Designing a nanobody against a probable Fe(2+)-trafficking protein

A phenylalanine flanked by prolines is the landmark of this site on the probable Fe(2+)-trafficking protein from Pseudomonadota. Its loop shares the surface with helices and a second loop. All structures and binding outcomes here are computed predictions, with no measurement behind them.

The target: MSRTVFCRKHQQELEGLERPPFPGPAGEDVFNNISRQAWDEWTAHQTRLINEKRLNTMDKEARKYLTEQRTKFLSGDDYDKAEGYVPEKN

The starting nanobody: QVQLVESGGGLVQPGRSLRLSCAASGYSIANLIMAWYRQAPGKQRELVASILNPDNADYADSVKGRFTISRDNGKNTVYLQMNSLKPEDTAVYYCNVNFGDYWGQGTQVTVSS

A model of the two together, with the target as the first chain:
Amino acid sequence: MSRTVFCRKHQQELEGLERPPFPGPAGEDVFNNISRQAWDEWTAHQTRLINEKRLNTMDKEARKYLTEQRTKFLSGDDYDKAEGYVPEKN
Amino acid sequence: QVQLVESGGGLVQPGRSLRLSCAASGYSIANLIMAWYRQAPGKQRELVASILNPDNADYADSVKGRFTISRDNGKNTVYLQMNSLKPEDTAVYYCNVNFGDYWGQGTQVTVSS
Repeated sequence: MSRTVFCRKHQQELEGLERPPFPGPAGEDVFNNISRQAWDEWTAHQTRLINEKRLNTMDKEARKYLTEQRTKFLSGDDYDKAEGYVPEKN
Repeated sequence: QVQLVESGGGLVQPGRSLRLSCAASGYSIANLIMAWYRQAPGKQRELVASILNPDNADYADSVKGRFTISRDNGKNTVYLQMNSLKPEDTAVYYCNVNFGDYWGQGTQVTVSS
């Protein structure tokens, strides 16, 4: 049986991940607030970013860039499409 | 729960090869960045190789040309083929997901005459 979460990205109740995708507060945030669908969309987007920008993950800046892009992609900040984002609008 | 179990380490002579395995459980690694780190005694853990897919594998300069990272998503496993081993490759090798802070037990590699 899968669990559901209110997905921050898609603004609806959707199937969640079975476990945090990585340890720490950011991984717990994803586990509690991001659907499996949104996470899978992020991993596909991450692949496109690495390929299109020819990122070398041995570079600390490349890893930082990917972390920042993950946060933006999943938070809804980059896509001012989060009608249900509570603190910003009525 | 997500678990990463490293294996395949051992004591070998310089110039020999080893193949390390990292078996993941809990869910699929298919779309995750997987990596190998190593830590020698008294040193910081260092990133050795990372892979998203065969076209997106990156290596530290110290191992480039000698080590190959690969993955088998069907077996949910990541590999590190280590050729032309040198004494300076002696370390505990750790598998890692998405460059995170989760660490398994590691597998000891010792390269010595």

Numbering runs sequentially along each chain and follows no antibody scheme. Every mutation is made in the binder, on the best design so far, called the incumbent.

How would you characterise the impact of Leu32 to Asp, Ile33 to Thr and Ser50 to Gly on the bound state? Prediction: it is greatly destabilised, and no reliable pose emerges. In the starting design, CDR1's Leu32 grazes target Trp39, Ile33 rests on target Gln46, and CDR2's Ser50 hydrogen-bonds to target Thr57. Losing either the hydrophobic pair or the hydroxyl could be responsible.

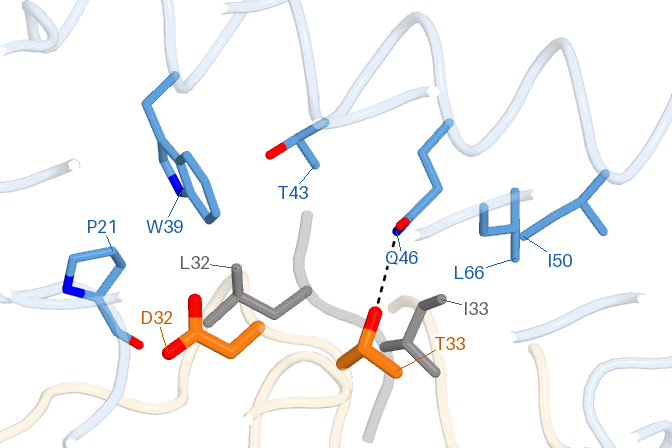
Ile33 to Thr and Leu32 to Asp near target Trp39 and Gln46, with old side chains gray, new ones orange and target residues blue. Here and below, any dashes link polar atoms that lie close in one sampled model; a bond that most other predictions lack is treated as absent in the text.

Does Asp55 to Ala with Asp58 to Asn hurt or help binding? Prediction: neither, so the incumbent stays. In CDR2, position 55 makes no lasting contact either way. Asn58 keeps the aspartate's packing against target Asn56 and Met58 and still hydrogen-bonds to target Thr57, though no longer to its backbone. The charge appears dispensable.

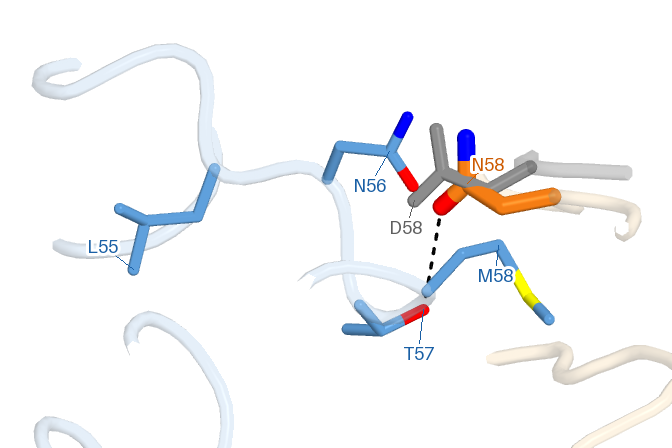
Asp58 to Asn beside target Asn56, Thr57 and Met58.

What is your verdict on Leu32 to Met, Leu52 to Phe and Tyr59 to His: tighter, looser or the same? Prediction: about the same, and nothing is kept. Met32 reaches target Pro21, Phe52 adds target Ile50 to its contact with target Thr47, and position 59 still skims target Met58. However, binder Asn56 and Asp58 lose their hydrogen bonds, which may cancel the extra packing.

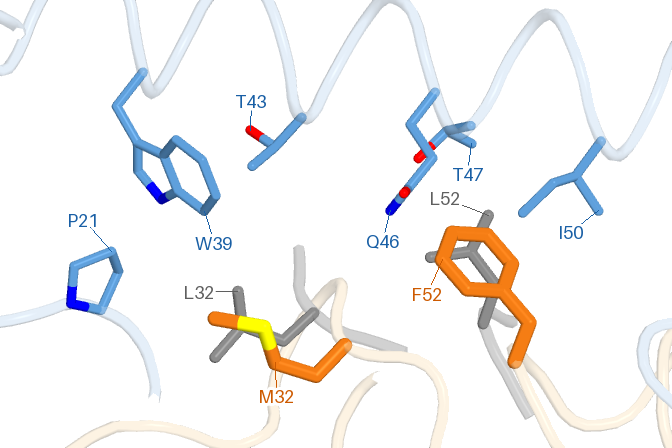
Leu52 to Phe and Leu32 to Met with target Pro21, Thr47 and Ile50.

True or false: Ile33 to Tyr, Asp58 to Pro and Phe99 to Tyr would cost some binding? Prediction: true, a great deal, leaving no dependable pose. Tyrosine may crowd target Gln46, proline cannot reproduce the aspartate's bonds to target Thr57, and CDR3's ring gains a hydroxyl where it meets target Thr57 and Arg63. These effects cannot be separated.

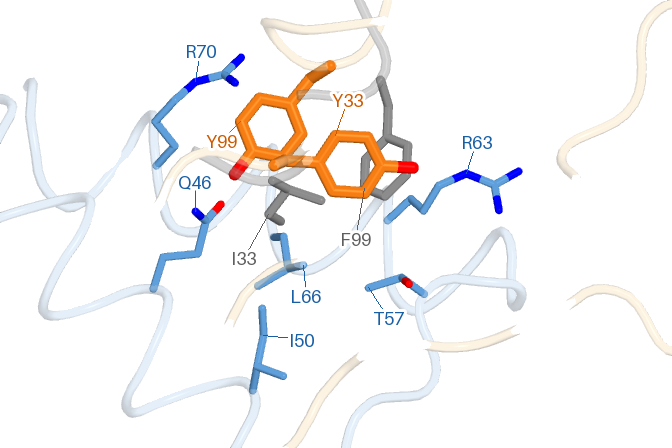
Phe99 to Tyr and Ile33 to Tyr, laid onto the earlier pose, near target Gln46, Thr57 and Arg63.

Suppose Leu32 to Phe and Ile33 to Tyr are present: is this a poorer binder? Prediction: yes, much poorer, with no convincing placement on the target. Aromatic rings replace the aliphatic side chains facing target Trp39 and Gln46, and that helical surface may lack room for them.

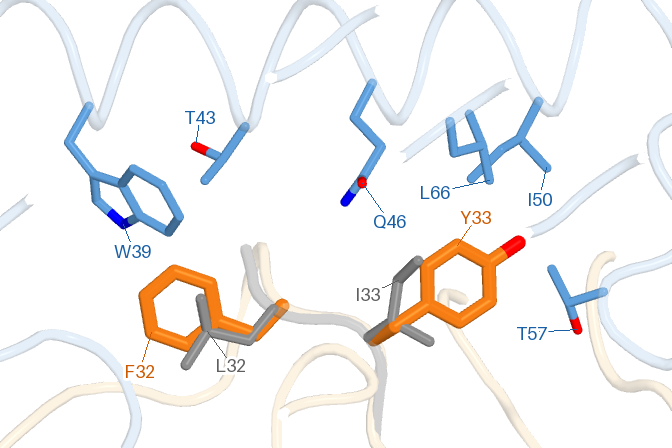
Ile33 to Tyr and Leu32 to Phe near target Trp39, Thr43 and Gln46.

Where does a variant with Tyr27 to Ser, Ser28 to Thr, Asp58 to Asn and Asn98 to Glu stand against the incumbent? Prediction: ahead, and all four mutations carry forward. In CDR3, Asn98 only brushes target Phe22, whereas Glu98 packs against it, hydrogen-bonds to target Gln46 and forms a salt bridge with target Arg70. In CDR1, Ser27 keeps contact with target Pro21 and bonds to the backbone of target Pro20, while Thr28 grazes target Pro21. Asn58 still holds target Thr57. Elsewhere, binder Val2 meets target Pro20 and Phe22, while binder Asn31 and Asn56 release target Thr43 and Asn51. Glutamate's reach and charge are a plausible source of the gain, though this variant does not isolate them.

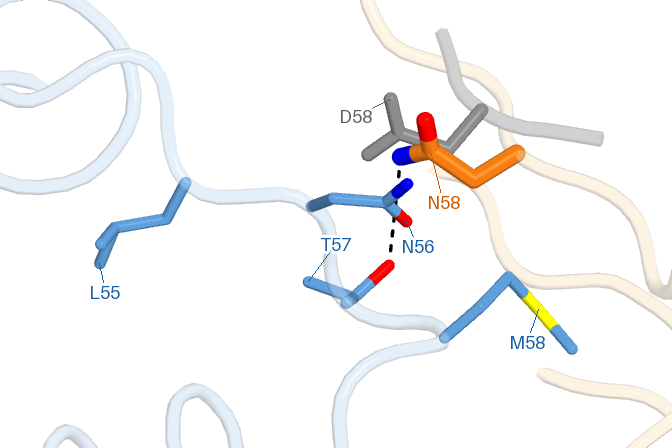
Asp58 to Asn against the target loop from Leu55 through Met58.

What do Ile29 to Leu, Met34 to Val and Gly100 to Ser do to the bound state? Prediction: they stabilise it, making this the incumbent. Ser100 gives CDR3 a contact with target Phe22 that glycine lacks, although binder Gly26 loses a backbone bond to target Arg19. Positions 29 and 34 have no steady contact before or after, so any contribution may come through shaping CDR1.

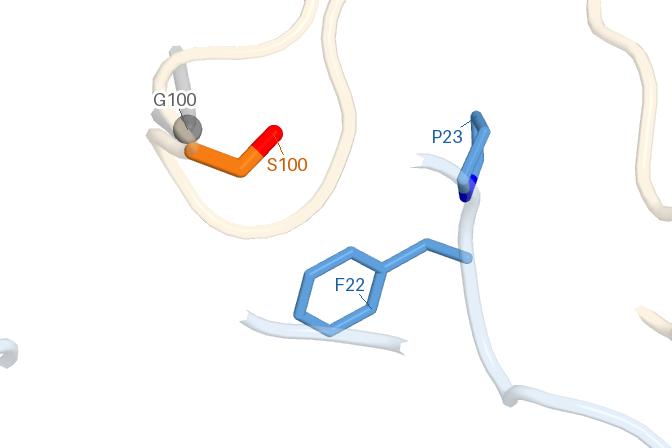
Gly100 to Ser beside target Phe22 and Pro23.

Would you say Thr28 to Val with Glu98 to Asp helps or hurts? Prediction: it hurts badly. Asp98 keeps target Phe22 and the salt bridge to target Arg70 but loses the hydrogen bond to target Gln46, probably because it is one carbon shorter. Binder positions 27 and 28 also let go of target Pro21, so the damage may lie in either loop.

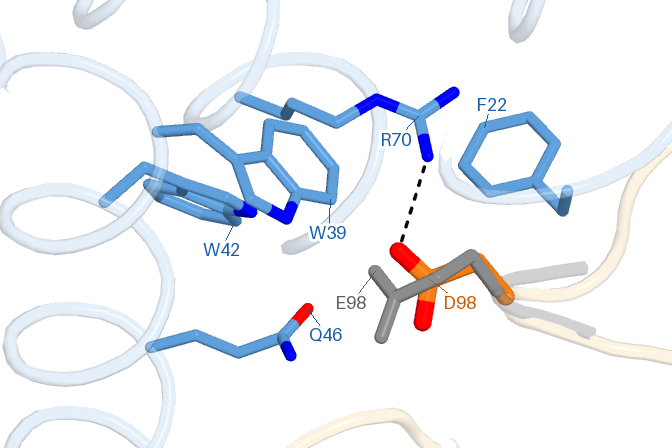
Glu98 to Asp among target Phe22, Gln46 and Arg70.

Tighter, looser or the same with Ser27 to Leu and Tyr102 to Phe? Prediction: far looser. Both mutations remove a hydroxyl. Leu27 touches target Pro21 but lacks the hydrogen bond that the incumbent's serine makes to that residue's backbone. In CDR3, Phe102 keeps target Pro23 but gives up target Gly24, and binder Val2 leaves target Phe22.

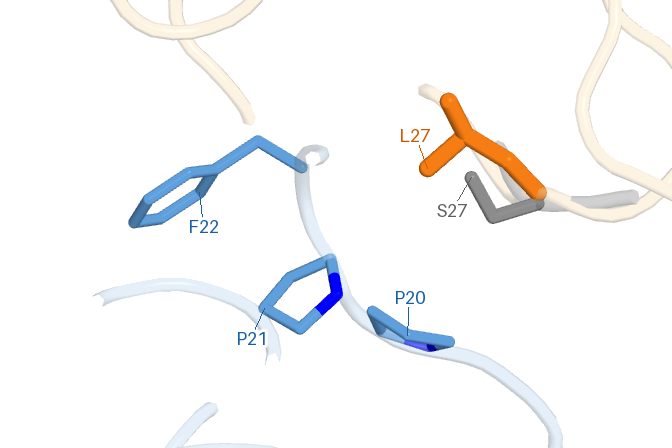
Ser27 to Leu beside target Pro20, Pro21 and Phe22.

Is it true that Asn53 to Gln, Asn58 to Thr and Glu98 to Thr would cost binding? Prediction: true, much is lost. Position 53 remains peripheral, and Thr58 keeps target Thr57 and Met58 while dropping target Asn56. Thr98 still meets target Phe22 but, short and neutral, engages neither target Gln46 nor Arg70, which seems the likeliest cause.

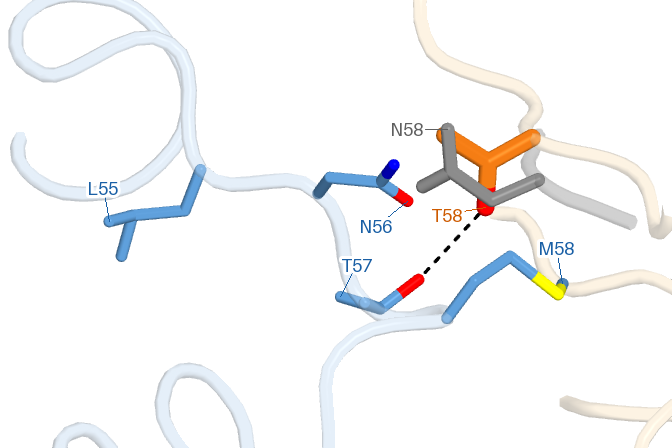
Asn58 to Thr with target Asn56, Thr57 and Met58.

Given Leu32 to Trp, Val97 to Thr, Ser100 to Ala and Tyr102 to Phe, does the binder become poorer? Prediction: yes, far poorer, and its pose is uncertain. Tryptophan may be too large where Leu32 lies against target Trp39. The other mutations alter CDR3's fit along target Phe22, Pro23 and Gly24, so none can be blamed alone.

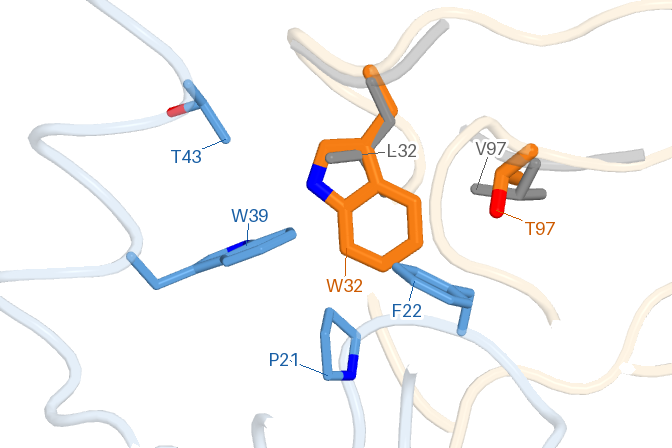
Leu32 to Trp and Val97 to Thr, laid onto the earlier pose, near target Phe22 and Trp39.

Where would you place Asp55 to Ala with Ala57 to Ile relative to the incumbent? Prediction: ahead, and both are kept. Neither CDR2 position touches the target steadily, so direct contacts do not explain the gain. The loops may settle differently: binder Asn56 takes over from Leu52 against target Ile50, and binder Gly26 regains its bond to target Arg19. Since Ala55 also appears in an earlier neutral variant, Ile57 may matter more, but the backgrounds differ.

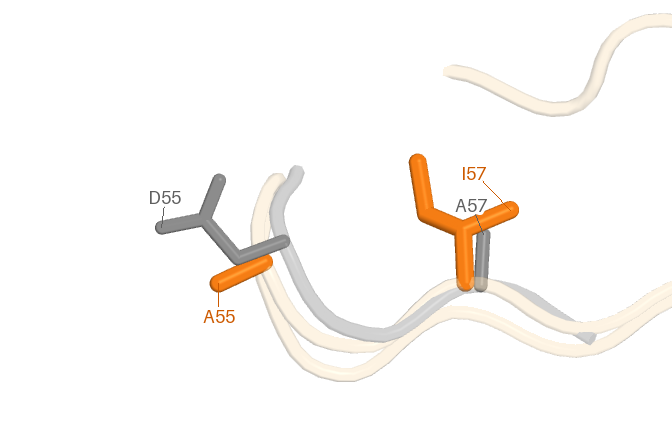
Asp55 to Ala and Ala57 to Ile, with no target residue close enough to draw.

How does the bound state respond to Ser27 to Tyr and Ala30 to Arg? Prediction: it is destabilised. Tyr27 spreads over target Pro21, Phe22 and Pro23 but forfeits the backbone hydrogen bond, and Arg30 finds no partner. Binder Val2 and Leu4 lose their contacts with the same loop, suggesting that the ring displaces them.

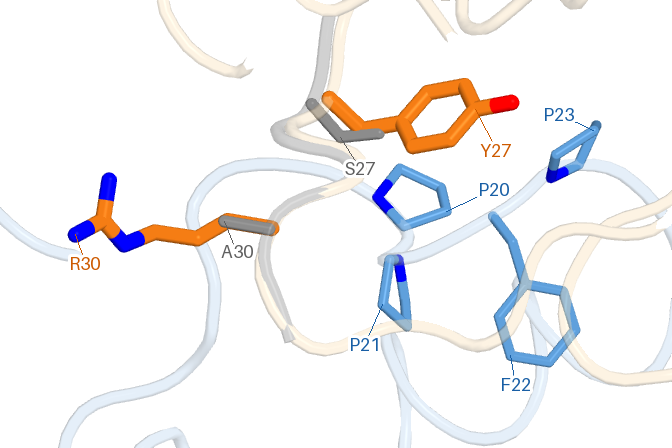
Ser27 to Tyr and Ala30 to Arg with target Pro20 through Pro23.

Do Leu52 to Lys, Asn53 to Asp, Glu98 to Arg and Phe99 to Pro hurt or help? Prediction: they hurt severely, and no credible pose remains. Arg98 would put a positive charge by target Arg70, proline removes the ring lying on target Thr57 and Arg63, and CDR2 brings new charges toward target Thr47. Any of these might suffice.

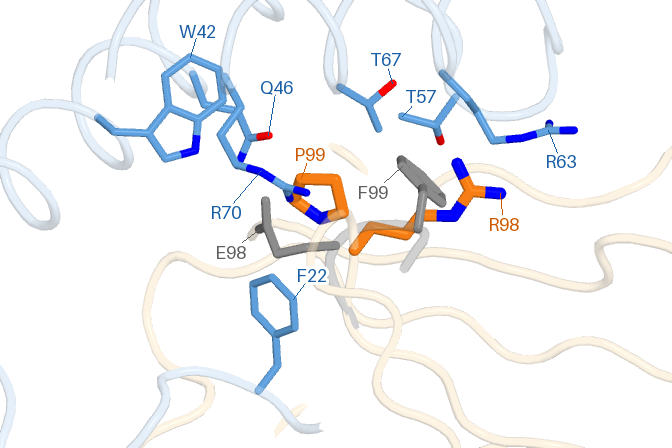
Glu98 to Arg and Phe99 to Pro, laid onto the earlier pose, near target Gln46, Arg63 and Arg70.

Your verdict on Thr28 to Arg, Ser50 to Trp, Tyr59 to Glu and Ser100 to Phe: tighter, looser or unchanged? Prediction: much looser, in a different pose. Trp50 loses the serine's bond to target Thr57 and merely skims target Pro23, while position 100 moves from target Phe22 to target Arg63 and Leu66. Arg28 and Glu59 hold nothing steadily. The new rings probably cannot fit the original arrangement.

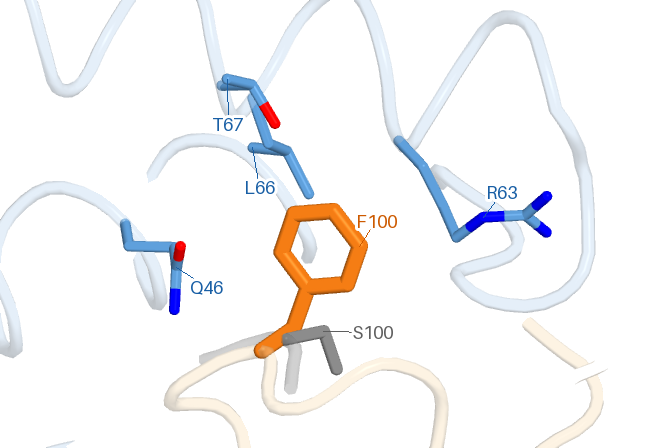
Ser100 to Phe, with the old binder laid onto the new pose, near target Arg63 and Leu66.

True or false: Ser27 to Tyr, Asn56 to Leu and Phe99 to Gln would sacrifice binding? Prediction: true, by a wide margin. Tyr27 again lacks the bond to target Pro21's backbone. Leu56 packs against target Ile50 but has no amide for target Asn51, and Gln99 keeps target Arg63 while losing target Thr57. Binder Asn58 and Tyr102 shed some packing too.

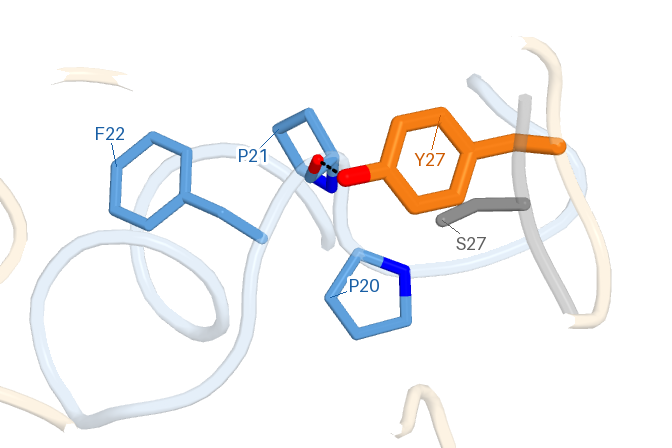
Ser27 to Tyr beside target Pro20, Pro21 and Phe22.

Suppose the binder carries Ser27 to Ala, Leu32 to Trp, Leu52 to Met and Tyr59 to Trp: is it poorer? Prediction: yes, greatly, with no trustworthy pose. Alanine lacks the hydroxyl that bonds to target Pro21, and tryptophan may again crowd target Trp39. The part played by the CDR2 mutations, near target Thr47 and Met58, is unresolved.

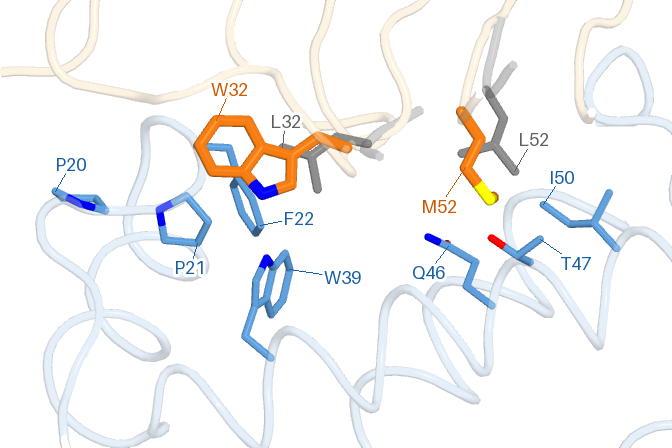
Leu32 to Trp and Leu52 to Met near target Trp39, Thr47 and Ile50.

Where do Leu52 to Thr, Asn56 to Met, Phe99 to Gly and Tyr102 to Gln leave the variant against the incumbent? Prediction: far behind, without a settled pose. CDR3 gives up the rings that meet target Arg63 and Pro23, while CDR2 loses the leucine on target Thr47 and the amide bonded to target Asn51. The losses probably add up.

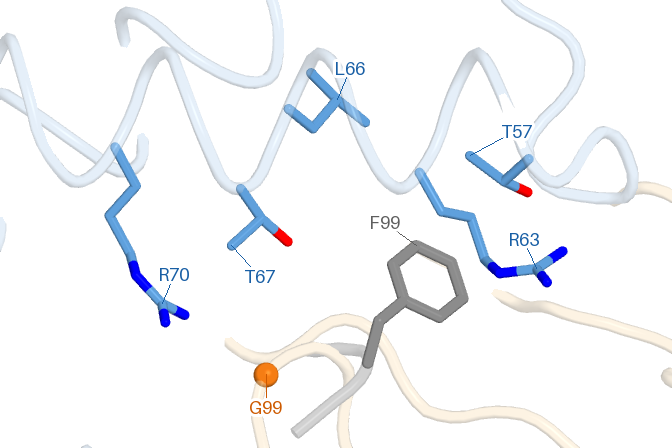
Phe99 to Gly near target Thr57, Arg63 and Leu66.

The best design overall is the variant that adds Asp55 to Ala and Ala57 to Ile. It inherits Ser27, Thr28, Leu29, Val34, Asn58, Glu98 and Ser100, and is predicted to bind far better than the start, with a confidently modelled interface.

Its sequence: QVQLVESGGGLVQPGRSLRLSCAASGSTLANLIVAWYRQAPGKQRELVASILNPANINYADSVKGRFTISRDNGKNTVYLQMNSLKPEDTAVYYCNVEFSDYWGQGTQVTVSS

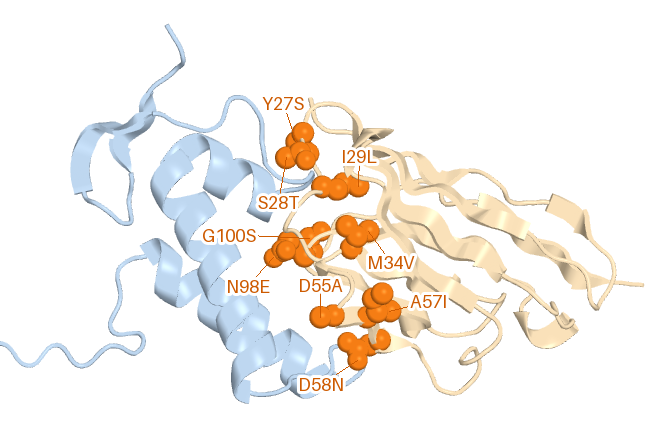
The final complex, with the target pale blue, the binder pale orange and side chains that differ from the start as orange spheres.

What, then, does this target want? Because the mutations come in groups, the preferences at single positions are inferences. The predictions favour a glutamate at binder position 98, long enough to lie on target Phe22 while reaching target Gln46 and Arg70. Around the proline-rich loop they favour a small hydrogen-bonding residue at 27, compact Val97 and Ser100, and Tyr102, with room left for framework Val2 and Leu4.

Along the target helix, they favour medium-sized hydrophobic side chains at binder positions 32, 33 and 52, although Met32 and Phe52 are tolerated together, and an amide at 56 for target Asn51. Around target Thr57, they favour binder Ser50, Phe99 and either Asn or Asp at 58. They argue against aromatic bulk at 32, 33, 50 or 100, a shorter or positive residue at 98, and giving up the hydroxyl of Ser27 or the ring of Phe99.